Side-chain changes in a minibinder for ribosomal protein uL10

The starting design is an 82-residue helical minibinder that sits against large ribosomal subunit protein uL10, mainly through its first and fourth helices. Every structure here is computed, and every statement about binding rests on a prediction of interface quality, with nothing measured.

Target: MPTPQKIEIVNELTQKFQNSSGIYFTRYSGMNVAQATELRKQFRESDVSYFVSKNTLTKIAANNAGFEDKLDELLSGQIGIAYVSGDPTAPARVIKNFEKENKNATLEVVGLVFEGEICSAEKYKELADLPSRDALLSMFVGALNQPMSKLVGTLSGAMSELSGVLTSLKENKS

Starting design: SIRFRYYLRVFREVPPVSPEDDKKIEKIAKEFDDELEENAGDPKKQIKTFNKYSKKVDKLFAKEYQKRVKALLFLMLELALQ

Here is the predicted structure of the unmutated complex.
Amino acid sequence: MPTPQKIEIVNELTQKFQNSSGIYFTRYSGMNVAQATELRKQFRESDVSYFVSKNTLTKIAANNAGFEDKLDELLSGQIGIAYVSGDPTAPARVIKNFEKENKNATLEVVGLVFEGEICSAEKYKELADLPSRDALLSMFVGALNQPMSKLVGTLSGAMSELSGVLTSLKENKS
Amino acid sequence: SIRFRYYLRVFREVPPVSPEDDKKIEKIAKEFDDELEENAGDPKKQIKTFNKYSKKVDKLFAKEYQKRVKALLFLMLELALQ
């Protein structure tokens, strides 16, 4: 029989699934207390909610949120959930950085939900290499503030550099 | 691709356009992203693709939106060339 506590956990998870910009399902092993504390700190510093919940409760919440049983296969073993409503690339960067700094611990992305769609887990590597939301927005605003002639000039310079590269490639037949 | 959806998401945080223009932006950005991916590893073709789609933007959008859409495509190109 479900307890009031289990019902509340399921409801909270359901809301997170419905309101997320990104959800990362991670499987972890070999992580000591210090490493786990550091990982939680890095997630917190990036405004990422990282938590552990029973897989059975997570499966119920996923079903309530409209994913049905599509996440059930990946919800085995010790699963940590990284949830974000803002920058969906932030958890990917934290995970990648943590793996680089902590080679003796295993933190594997086994599932990814991006903007409400289930994506292949390995796509997290692509997201980790993208600029943060704030960086990307800053770059976009910067491009908007430049006159169009300057943007064209940048491309003309790139074309000139490519002409030199193409001459070399013709000689070597790439 | 997942990067295209991310770029478009961030672009949509800029002041809203009409629903009709939003659909046009999504379509042209999707086509552009697909062609950039087809020409991965060929910067000359990717730059030519940008010039081609930049001209399409001039035809499809009101002047007040043209620079915003071109800035999105330019950013997508810049990130693809890295």

Binder helix 1 runs past target F114, L130 and L136, with salt bridges alongside. Helix 4 lies on a largely hydrophobic stretch including target M139, F140 and L144, while helix 3 reaches target L155 and M159. Residues numbered above 82 are the target's, and the rest are the binder's unless marked otherwise. Each trial alters the best design so far, called the template, and is compared with it.

1. In helix 1, Y6 touches target P88, T89, L130 and L136 and hydrogen-bonds to the backbone of P131 and R133. Y7 also rests on L130 and L136. What happens with Y6Q and Y7K together?

Prediction: The pair is expected to hurt badly. No reliable placement of the binder emerges, so new contacts cannot be read. Losing aromatic cover over the leucines is a plausible cause, though the two changes cannot be judged separately.

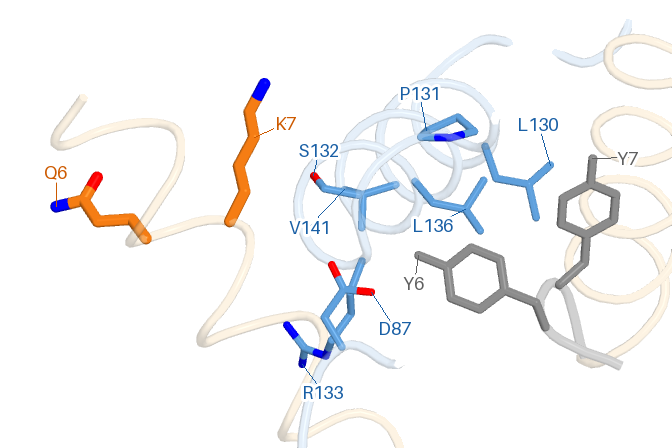
Y6Q and Y7K, laid onto the template's pose near target L130, R133 and L136, with old side chains gray, new ones orange and target residues blue. In every panel, a dashed line is a polar contact in that particular model; only those that persist from model to model count as bonds in the text.

2. Near the start of helix 1, I2 nestles among target F114, C119, K123, E126 and L127. Does shortening it with I2V matter?

Prediction: The variant scores about level with the template, which stays. Valine reaches the same neighbors, suggesting that the extra carbon is dispensable.

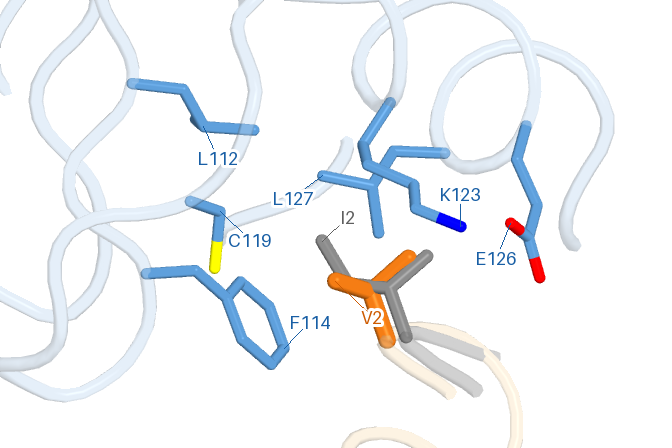
I2V among target F114, C119, K123, E126 and L127.

3. L75, in helix 4, lies against target L136, M139 and F140. What does a similar shortening, L75V, do here?

Prediction: It is predicted to stabilize the complex greatly, and V75 enters the template. Valine keeps only M139, while elsewhere R9 gains a hydrogen bond to the S85 backbone and I47 reaches L155. Perhaps the smaller side chain lets the helices settle better, since its own contacts do not explain the gain.

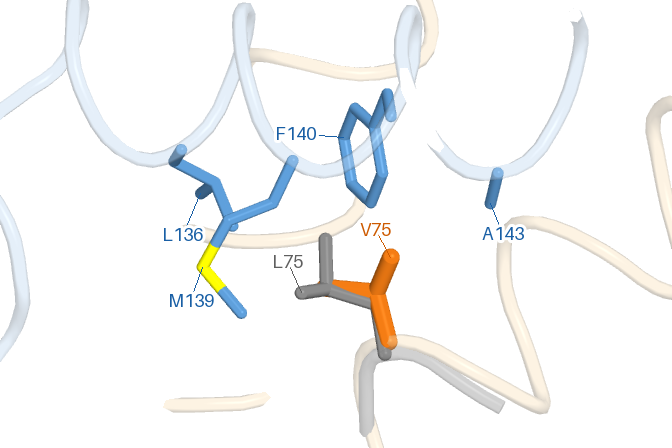
L75V beside target L136, M139, F140 and A143.

4. Y6 now also contacts target F114 and S132. Nearby, R9 bonds to the backbone of S85 and G86, touches P88 and forms a salt bridge with E115. How do Y6D and R9H fare together?

Prediction: This variant scores far below the template. Aspartate touches only L130, histidine only R133, and the binder shifts, costing I2 part of its packing. A short, charged group probably suits the tyrosine's nonpolar surroundings poorly, but R9H may contribute.

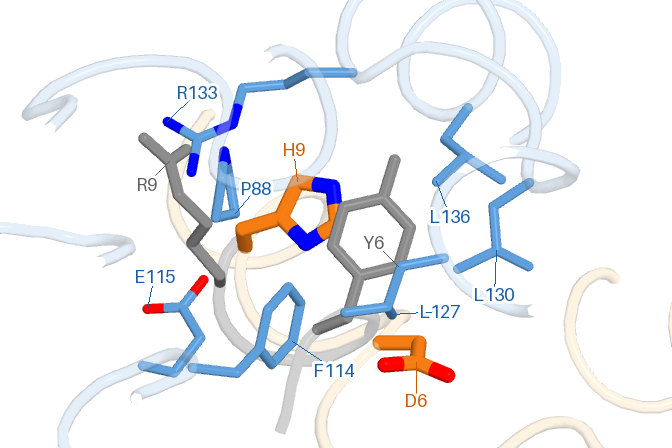
Y6D and R9H with target P88, E115, L130 and R133.

5. S1, at the binder's tip, has no lasting contact with the target. What follows from giving it a ring with S1F?

Prediction: The change is predicted to be harmful. Phenylalanine finds no steady partner either, so the contacts leave the loss unexplained.

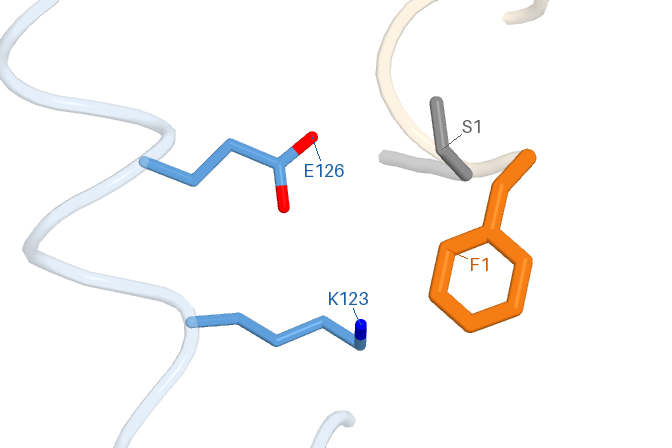
S1F near target K123 and E126.

6. Suppose that free serine changes along with the tyrosine lying between target P88 and L136. What comes of S1K with Y6Q?

Prediction: The variant is predicted to bind more weakly. K1 stays unengaged. Q6 keeps T89, L130 and L136 and hydrogen-bonds to D87, but gives up P88, F114 and the backbone bonds. Glutamine seems a partial substitute at best, although S1K may share the cost.

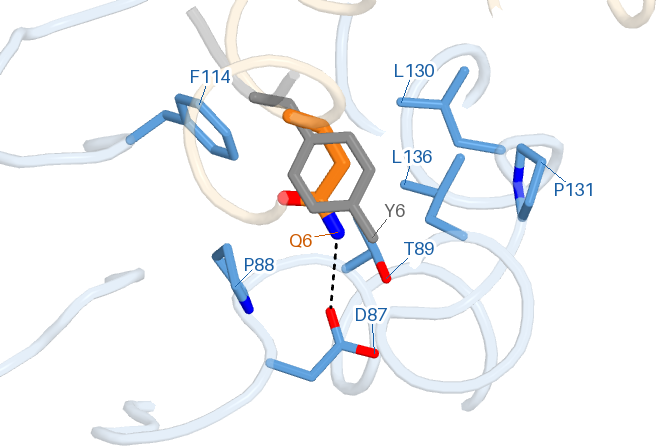
Y6Q among target D87, T89, L130 and L136.

7. A71, in helix 4, faces target A143 and L144. What is the effect of the much larger A71W?

Prediction: Strong destabilization is expected. Tryptophan touches A143 and L151 and bonds to the M139 backbone, but K67 loses its bond to the L144 backbone, and I47 and L77 leave L155. The bulky ring probably props the neighboring surfaces apart.

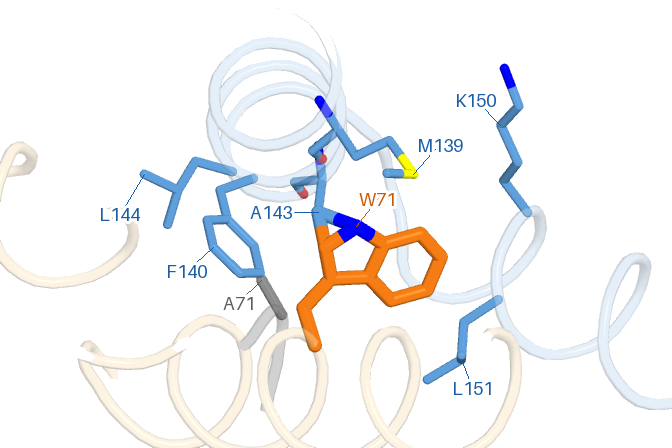
A71W beside target M139, A143, L144 and L151.

8. Y6G, made alone, removes the side chain that spans target P88, L130 and L136. How does the complex respond?

Prediction: It scores far below the template, with no dependable bound arrangement. The loss traces to position 6, probably through missing packing and hydrogen bonds, and glycine may also loosen the helix.

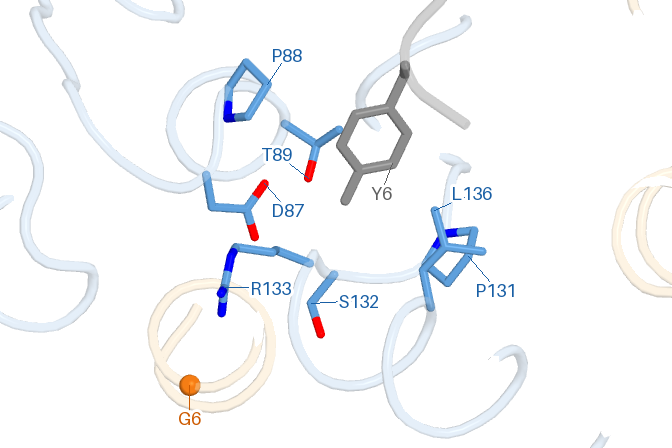
Y6G laid onto the template's pose near target P88, T89, P131 and L136.

9. I2 still sits among target F114, C119, K123, E126 and L127. Does moving its branch with I2L make a difference?

Prediction: The swap is predicted to be harmless but no better, so I2 remains. Leucine keeps all those neighbors except E126, and Y6 slips off F114. This site appears to accept several aliphatic shapes.

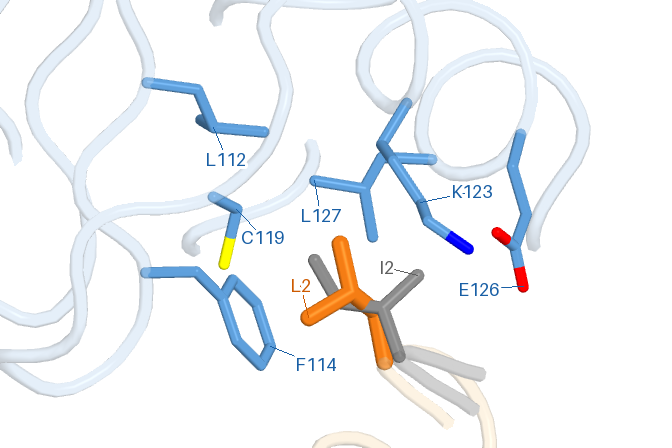
I2L among target F114, C119, K123 and L127.

10. In helix 4, R68 leans on target L144 and E78 on M139. What if R68Q and E78V remove both charges?

Prediction: Binding is expected to stay about the same, and the template is kept. Both new residues retain those partners. In helix 3, P43 gains M159 while I47 and F50 lose L155. Neither charge looks essential, though opposing effects could cancel.

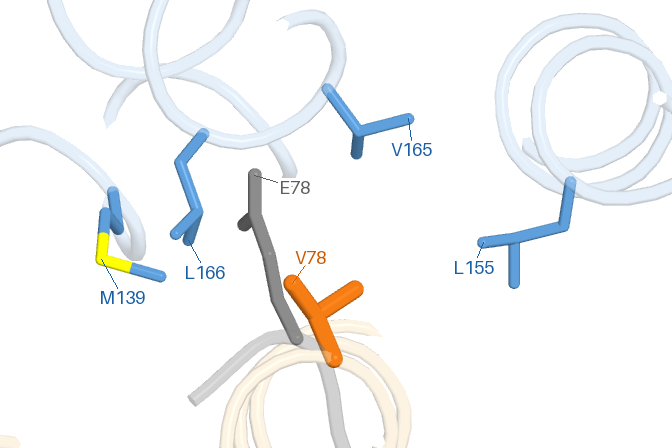
E78V with target M139 and L155.

11. V10, in helix 1, rests on target L136 and L137. How does a long, charged side chain fare there in V10K?

Prediction: Much weaker binding is predicted. Lysine forms a salt bridge with E115 and keeps L136, but leaves L137 and lies against the positive R133. R5 also loses hold of F114. Repulsion and lost packing probably outweigh the new ion pair.

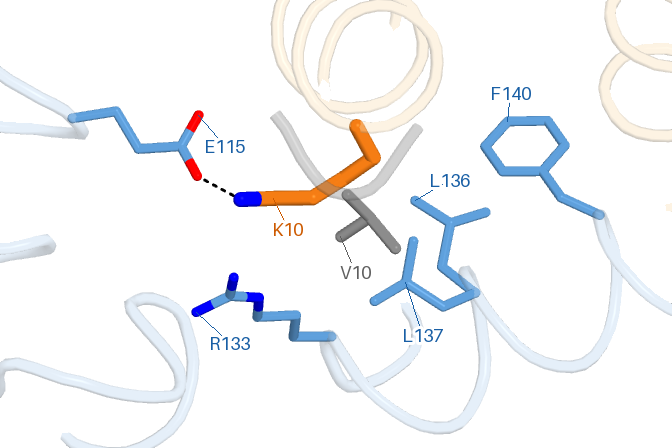
V10K near target E115, R133, L136 and L137.

12. R9 pairs with target E115 and bonds to the S85 and G86 backbone, close to R133, while A71 touches A143 and L144. What do R9M and A71V do together?

Prediction: They are expected to help, and both join the template. Methionine lies on P88 and E115 without the polar bonds, and valine adds F140 to alanine's contacts. Relief of repulsion near R133 or a modest filling of space could be responsible, but neither change is tested alone.

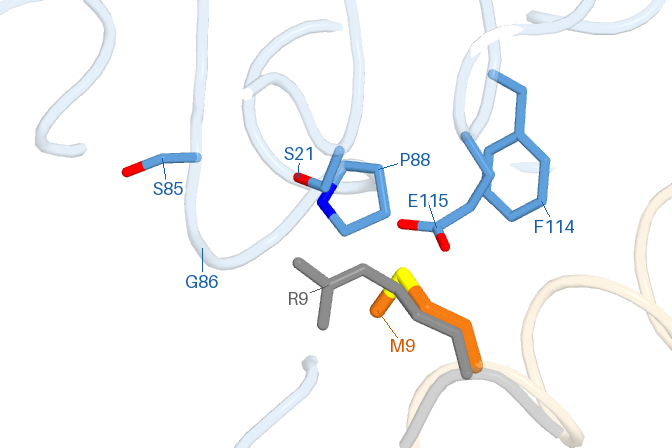
R9M beside target S85, G86, P88 and E115.

13. The neighbors of I2 include the nonpolar F114 and L127 and the charged K123 and E126. Where does I2E land?

Prediction: It scores below the template. Glutamate touches only C119 and K123, and R5 loses its salt bridge to E117. Taken with valine and leucine, this suggests that nonpolar character matters more here than exact shape.

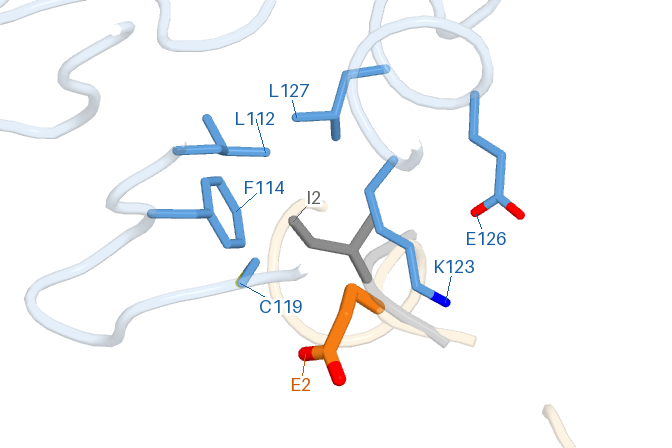
I2E among target F114, C119, K123 and E126.

14. D33, in helix 2, makes no sustained contact with the target. Does D33W alter anything?

Prediction: The change is predicted to be neutral and is not kept. Tryptophan also stays clear of the target, which probably explains this. Elsewhere, P43 picks up L162 and R68 leaves L144.

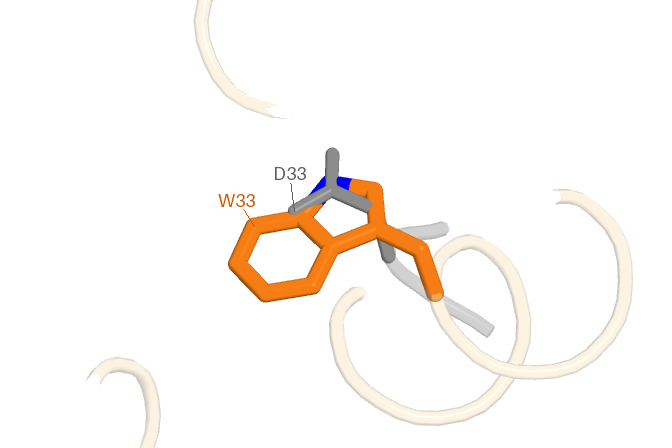
D33W, with no target residue near enough to draw.

15. The template's R68 rests against target L144. What happens when R68A cuts it back to a methyl group?

Prediction: The variant is predicted to bind more tightly and becomes the template. Alanine only grazes L144, so added contact is not the explanation. Its small size and preference for helices may help, which would fit the lack of gain when glutamine came paired with E78V.

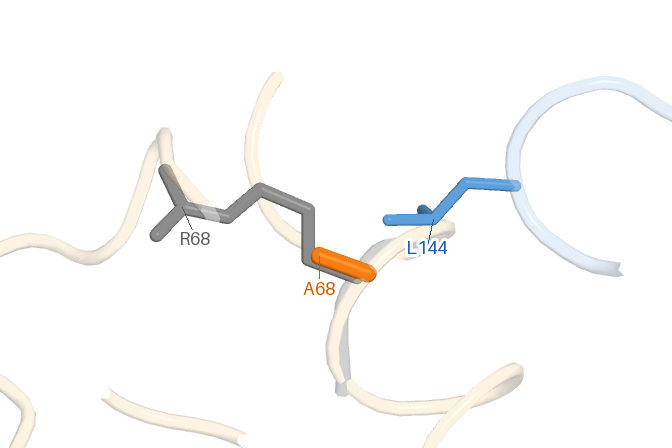
R68A beside target L144.

16. L79, near the end of helix 4, spans target P131 and M139. How does the similarly sized but polar L79Q compare?

Prediction: It is expected to hurt. Glutamine holds P131 but loses M139, probably because an amide is a poorer partner for methionine than leucine is.

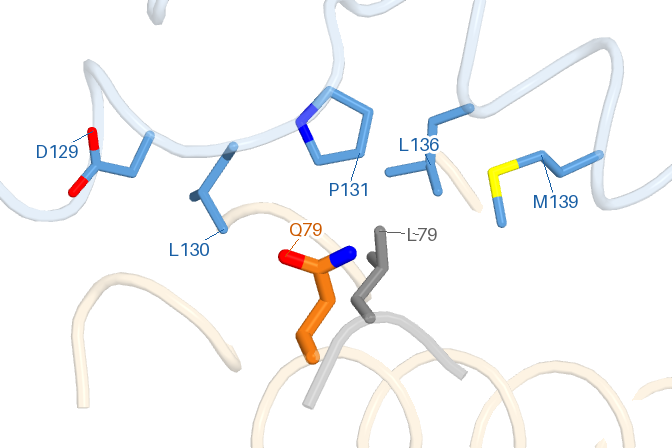
L79Q near target P131 and M139.

17. E13, at the end of helix 1, forms a salt bridge with target R133. What does E13D, with the same charge and one carbon fewer, do?

Prediction: It is predicted to destabilize the complex severely. Aspartate makes no lasting target contact, and although R5 gains contacts, Y6 loses its bond to S132 and V10 its contact with F140. The shorter side chain apparently cannot reach the arginine.

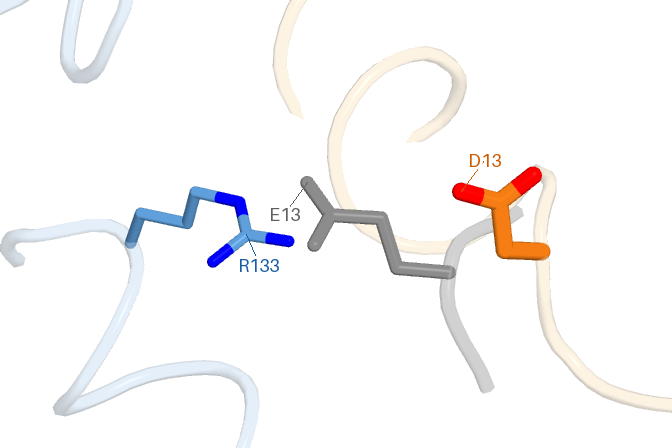
E13D with target R133.

The best design overall is the template from trial 15. It carries R9M, R68A, A71V and L75V, scores far above the start and has a confidently modelled interface.

Final design: SIRFRYYLMVFREVPPVSPEDDKKIEKIAKEFDDELEENAGDPKKQIKTFNKYSKKVDKLFAKEYQKAVKVLLFVMLELALQ

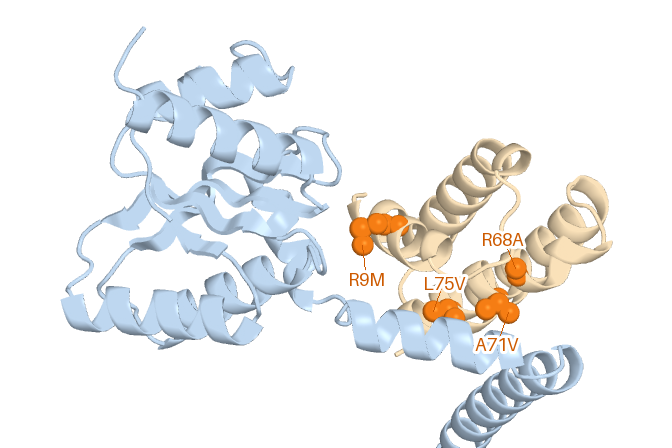
The final complex, with the target pale blue, the binder pale orange and side chains that differ from the start as orange spheres.

What, then, does this target want from a binder? In helix 1, the predictions favor tyrosine at 6, combining ring packing with hydrogen bonds to the target backbone, and glutamate at 13, long enough to reach R133. They prefer an aliphatic residue at 2 and valine at 10 to the charged replacements tried there, and disfavor phenylalanine at 1.

In helix 4, they favor compact nonpolar side chains against target M139, F140 and L144: valine at 75, alanine at 68, and valine at 71, the last supported only together with methionine at 9. Leucine suits 79. Along this face, the predictions argue against tryptophan's bulk at 71 and a polar amide at 79.